The target is glutathione-dependent peroxiredoxin.

Target sequence: MPEPPQEDTQPMTIQTGDSIPALTLTEATAEGPRELSTEALFGSGTVVLFGVPGAFTPTCSARHMPGFLQGLDALKAKGVDKVACMAVNDAFVMQAWAKDQGAEGKVTMIADGSAAFTKALGLEFDLTARGLGLRCQRFVLVAKDGKVAHVAVEAPGAFEVSSAEAVLAAL

Starting binder: SNPDEEEEYEEFMFQMEMLMEMMMNYFRRFMRRKRALEAMGTEESRRRIRKLDERFRREMLNFMRRAMRIFERYMRAMARHQ

Predicted structure:
Amino acid sequence: MPEPPQEDTQPMTIQTGDSIPALTLTEATAEGPRELSTEALFGSGTVVLFGVPGAFTPTCSARHMPGFLQGLDALKAKGVDKVACMAVNDAFVMQAWAKDQGAEGKVTMIADGSAAFTKALGLEFDLTARGLGLRCQRFVLVAKDGKVAHVAVEAPGAFEVSSAEAVLAAL
Amino acid sequence: SNPDEEEEYEEFMFQMEMLMEMMMNYFRRFMRRKRALEAMGTEESRRRIRKLDERFRREMLNFMRRAMRIFERYMRAMARHQ
């Protein structure tokens, strides 16, 4: 009886209709890193997750995070229960960035420092040539009860489809 | 040659190279998974192949759209330098 050949466990890029991959995430908090399962974060309600190539980098700090902070009330009015941000950075960098941006207590900060969630979403962005190493692509995703209702991924260098304004228009 | 125009072209080429690398990596994953399903030879695996092919087509369209956006940004940047 043939055992199936070793299947590539690397998921294909996340698309609308997919379930959020099951994983234990690292949340960056003012009290230090803590575990947060994808079931706990995404399993019920409407959650907006946006991903950035890196904390403290220019577009992330100047536009992406500030836009979501400014849009939080509008998102909540449209039924969004939580907004989360992820990047391939450790929890200490992510917490420092959350403090710098005024995001503490407002945006759930996911420190994907080993790129485990990035790889599970199929959203790797190799910026080794720019001295950043493996990062995640810039994107936004809306999950409803653990299923992807909307996802938009930026072309390299772009900030056009993953903004809070773009999510509000899609809801 | 205009140094600002050269810088814009180099950034455009870098962005396109990154996108092509992402596309090639996606294609390799797709082929590996498809070959594994083909080796199973079951009715369930054939249904999974059809779904995988559909996902691949959608993602290739996404890559094409992203390539067009990189090109469009480059053209706008070049127009601003004129």

Every structure and every effect on binding described here comes from computation rather than experiment.

The first round combines Q15->M/A36->P/R66->E, and predicted binding is far weaker. In the starting binder, Q15 rests on target P156, A36 grazes target P5, and R66 hydrogen-bonds to target Q137 while lying against E154 and A155. The variant cannot be placed reliably on the target, so there are no new contacts to compare. Proline may disrupt helix 1, and the glutamate may be repelled by target E154, but the effects cannot be separated. The starting sequence remains the working design.

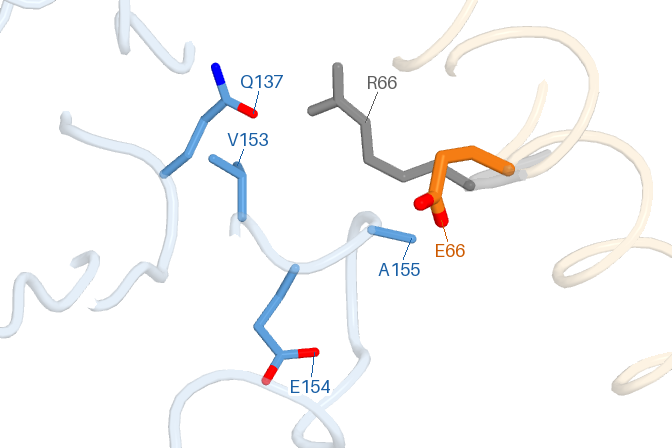
Binder R66->E, with the old side chain gray, the new one orange, and target Q137, V153, E154 and A155 blue. Throughout, dashed lines are the polar contacts of just the one model drawn; the discussion ignores those that don't recur across predictions.

Round two, L19->I in helix 1, is predicted to be neutral. Leucine sits against target P156, whereas isoleucine only brushes it; elsewhere, binder F14 gains a contact with target L127. These small nonpolar changes may offset each other, and L19 stays.

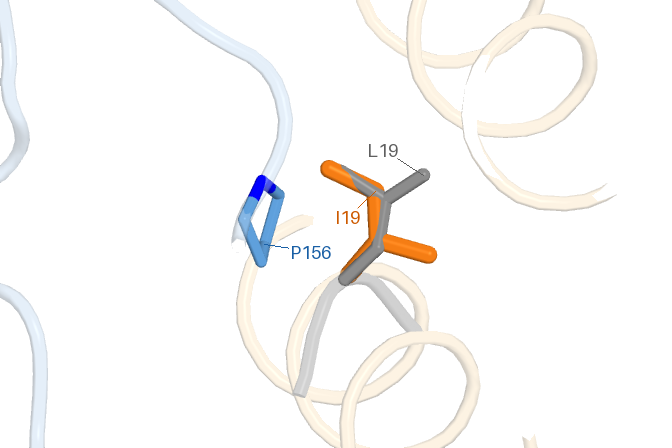
Binder L19->I beside target P156.

With Q15->N in round three, predicted affinity increases. Both amides lie against target P156, so that contact alone does not explain the gain. Farther along helix 1, binder E21 is no longer close to the like-charged target D126, and binder F14 picks up target L127, though it also did so in round two without benefit. The shorter side chain may let the helix settle more comfortably. N15 enters the working design.

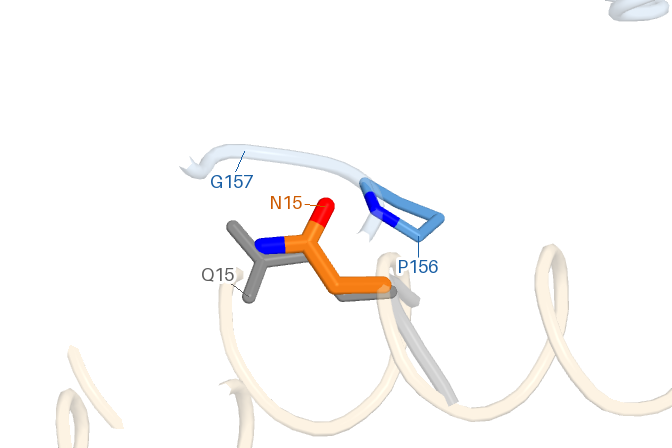
Binder Q15->N with target P156 and G157.

Round four tries R55->Q in helix 2, which is computed to be strongly unfavorable. The arginine forms a salt bridge with target D18, hydrogen-bonds to the backbone of target T13, and holds target Q15 through both packing and a backbone hydrogen bond. Glutamine keeps only the packing, presumably because it lacks the charge and reach for the rest. The salt bridge from binder R48 to target E7 also disappears, and binder E21 again approaches target D126. R55 is retained.

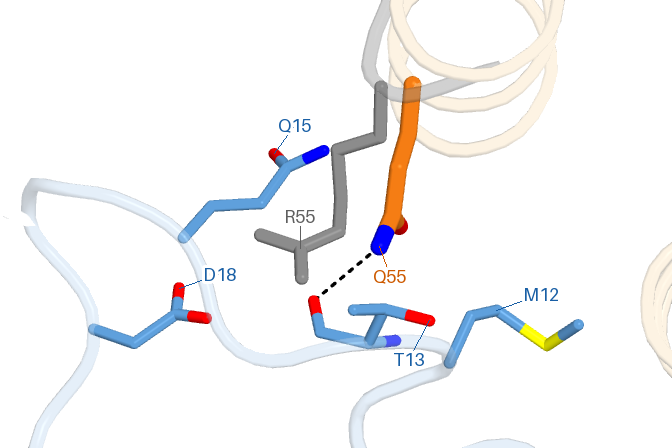
Binder R55->Q among target M12, T13, Q15 and D18.

In round five, the I70->P variant is predicted to bind far worse. Either residue touches target A155, so the contacts offer little explanation. The likelier cause is the backbone: proline has no amide hydrogen to donate and could kink or destabilize helix 2. The working design keeps I70.

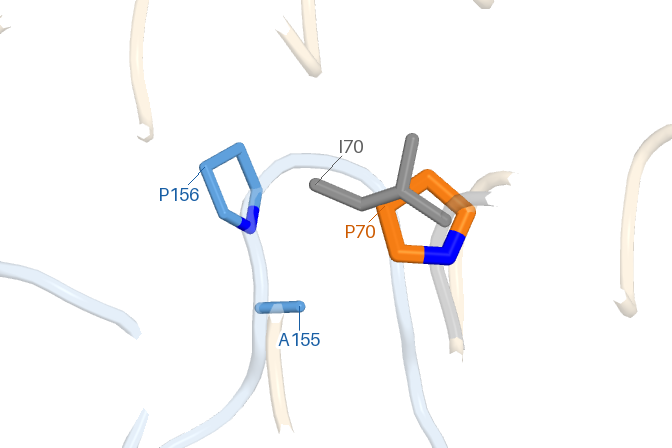
Binder I70->P next to target A155 and P156.

Round six makes the substitution N15->E, and predicted affinity decreases. Glutamate still meets target P156, as asparagine does, but binder R76 loses its salt bridge to target E160. Since glutamine also fares worse than asparagine, this position seems to prefer a short side chain, and a charge beside the proline ring may carry a cost of its own. N15 stays.

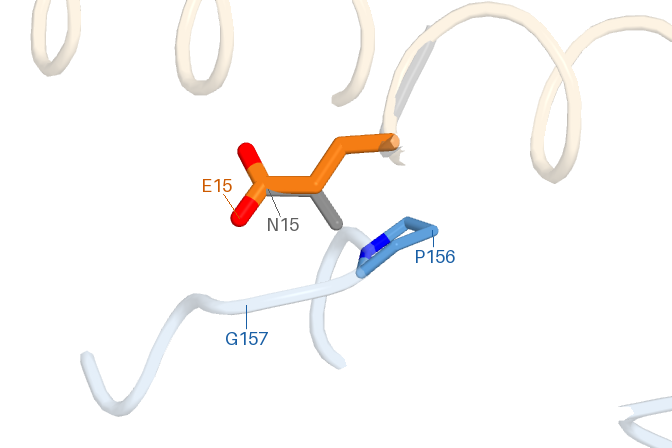
Binder N15->E with target P156 and G157.

E11->W, in round seven, is predicted to be highly deleterious. The glutamate, early in helix 1, pairs with target R130, while the tryptophan variant yields no dependable bound arrangement. Replacing a complementary charge with a bulky ring plausibly removes an anchor, although the lost charge and the added bulk cannot be told apart. E11 is kept.

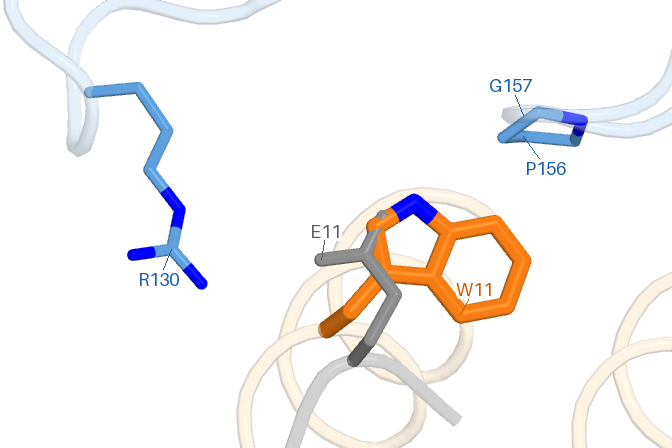
Binder E11->W with target R130, P156 and G157.

Round eight introduces F30->H, and predicted binding is much weaker. Both rings only skim target M12, which hardly accounts for so large an effect. Elsewhere, binder R55 loses its backbone hydrogen bond with target Q15, and binder R73 comes away from target A158. Because a change in helix 1 disturbs contacts made by helix 2, the more hydrophobic phenylalanine may help hold the helices in position. F30 remains.

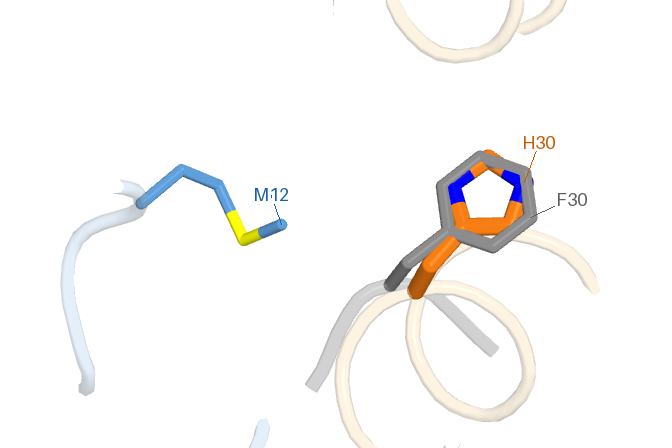
Binder F30->H near target M12.

For R73->M in round nine, predicted binding is stronger. In the working design, the arginine hydrogen-bonds to the backbone of target G157 and leans on A158. Methionine gives up the hydrogen bond and lies against both residues, suggesting that a flexible nonpolar chain suits this loop of small side chains. Binder R69 also gains packing against target A155 and E160. Those gains apparently outweigh the loss of the salt bridge from binder R76 to target E160 and the return of binder E21 toward target D126. M73 is carried forward.

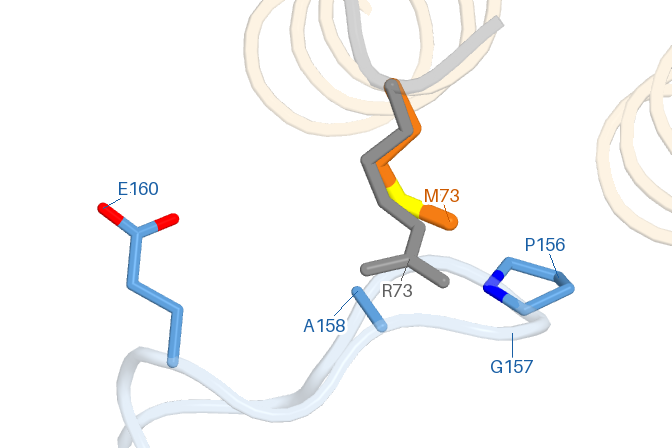
Binder R73->M alongside target P156, G157, A158 and E160.

Round ten tests R66->M, and predicted affinity is essentially unchanged. Arginine's hydrogen bond to target Q137 and its contact with E154 give way to a contact with target V153, while A155 stays covered. A salt bridge between binder R32 and target D8 is also lost. Nonpolar packing seems roughly to compensate for the polar interactions, and the working design keeps R66.

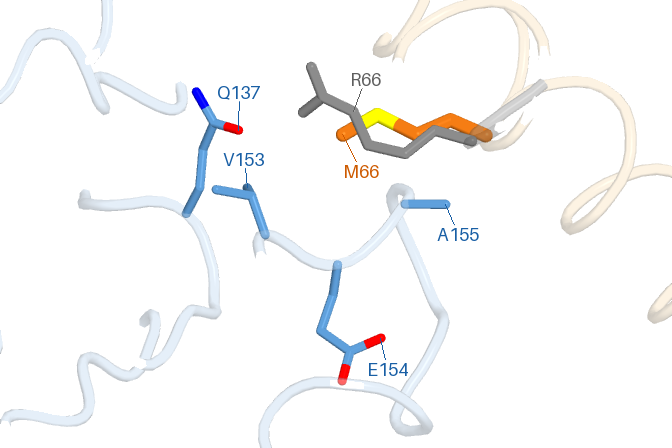
Binder R66->M with target Q137, V153, E154 and A155.

In round eleven, R58->N is computed to be neutral. The arginine hydrogen-bonds to target Q15, which the shorter asparagine scarcely reaches. That bond appears to be worth little, perhaps because binder R55 already engages the same glutamine. The substitution is not adopted.

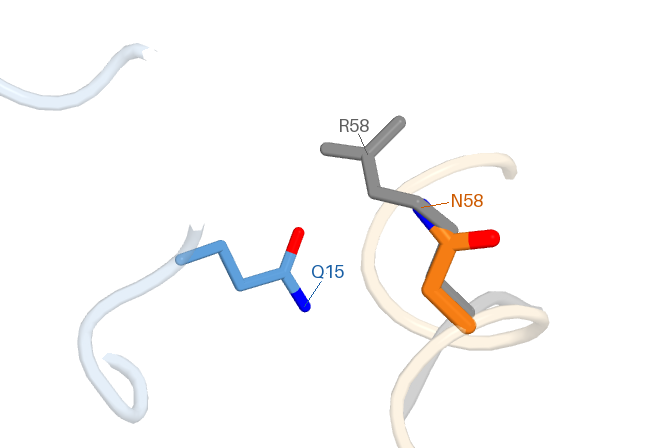
Binder R58->N near target Q15.

Round twelve brings N25->R, and the variant is predicted to bind about equally well. Asparagine has no consistent partner on the target, and arginine makes only glancing contact with target E124. The charges are complementary, but no salt bridge forms, and N25 stays.

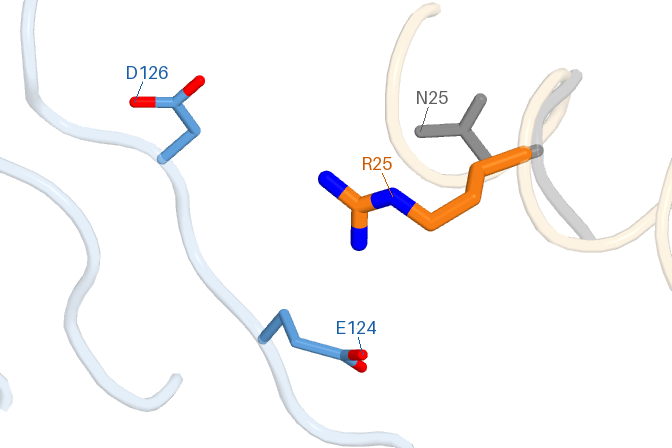
Binder N25->R with target E124 and D126.

M18->Q, in round thirteen, leaves predicted binding about where it was. Glutamine fits against target F125 and P156 just as methionine does. Both side chains are flexible and similar in length, so shape may matter more here than polarity. M18 is retained.

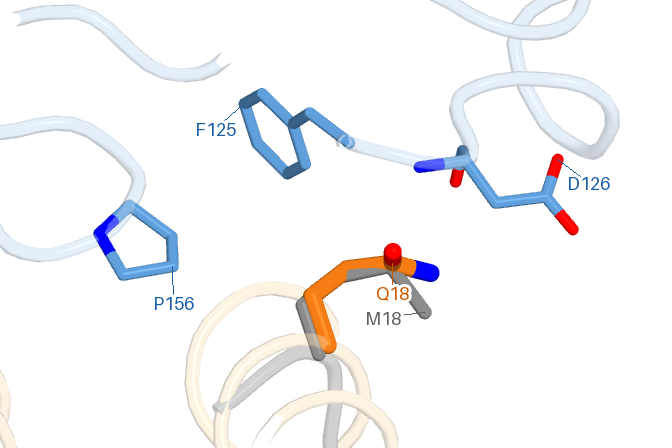
Binder M18->Q with target F125, D126 and P156.

Round fourteen combines M22->I/R29->K/R66->M, and the set is computed to be favorable. At binder position 22, isoleucine preserves the contacts with target F125 and Q137 but lets go of P156. At position 29, lysine keeps arginine's salt bridge to target E124, adds packing against target Q10 and M12, and hydrogen-bonds to the backbone of P11. Binder M66 again trades target Q137 and E154 for V153 while keeping A155. Elsewhere, binder F30 settles onto target M12, and binder R48 loses its salt bridge to target E7.

Since R66->M alone is predicted to be neutral, the richer contacts around K29 are an appealing explanation, but neither K29 nor I22 is tested separately, and the substitutions may cooperate. All three join the working design.

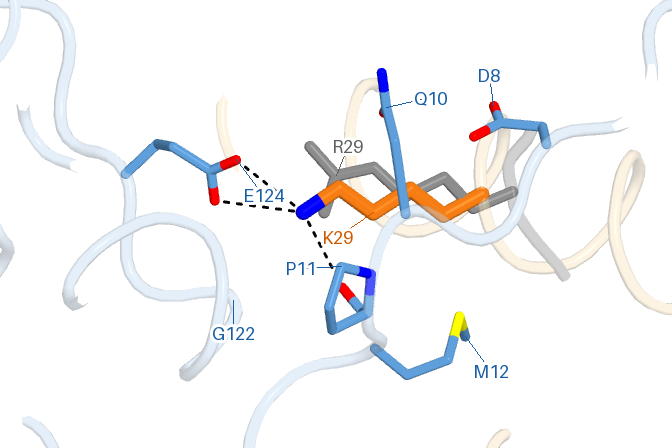
Binder R29->K among target Q10, P11, M12 and E124.

Round fifteen returns to N25->R on this new background, and the substitution is predicted to be neutral. Asparagine still makes no lasting contact, whereas arginine now lies against target E124, again without a salt bridge. The extra contact seems to add little, so N25 is kept.

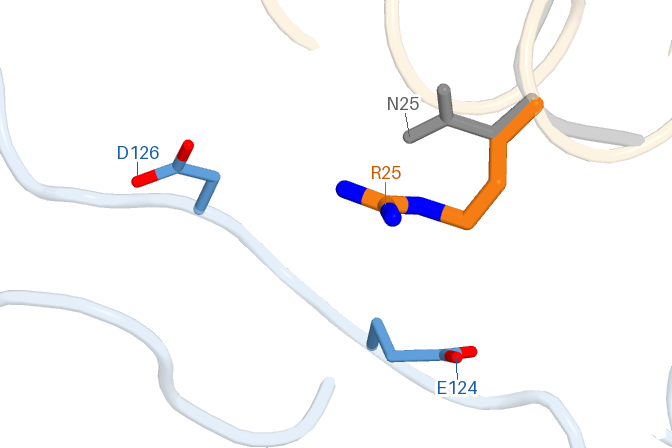
Binder N25->R beside target E124 and D126.

The best design overall is the one from round fourteen. It carries Q15->N/M22->I/R29->K/R66->M/R73->M, has a confidently modelled interface, and is predicted to bind far better than the starting binder.

Final binder: SNPDEEEEYEEFMFNMEMLMEIMMNYFRKFMRRKRALEAMGTEESRRRIRKLDERFRREMLNFMRMAMRIFEMYMRAMARHQ

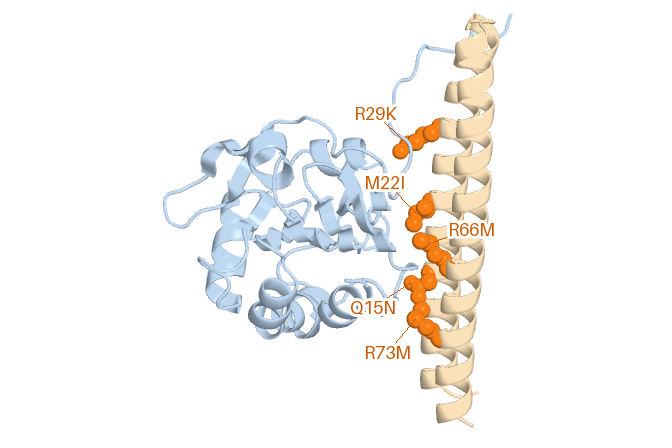
The whole final complex, with the target pale blue, the binder pale orange, and the side chains that differ from the start as orange spheres.

For this target, the predictions favor a binder with charged anchors and close, largely nonpolar packing between them. The clearest anchors are a glutamate at binder position 11, facing target R130, and an arginine at position 55, engaging target T13, Q15 and D18. Along the target loop from A155 to A158, they favor a short neutral amide at binder position 15, isoleucine at 70, and methionine over arginine at 73. Medium-sized side chains at binder positions 18 and 22 cover target F125, while binder Y26, K29 and F30 gather around target M12, with the lysine also pairing with target E124. Support for I22, K29 and M66 applies only to the three together.

Binder positions 18, 19, 25, 58 and 66 each tolerate the single substitution tried there, with no predicted gain. The predictions argue against giving up either charged anchor, placing proline within helix 2, putting a longer or acidic side chain at position 15, or exchanging F30 for a more polar ring, even where it seems hardly to touch the target.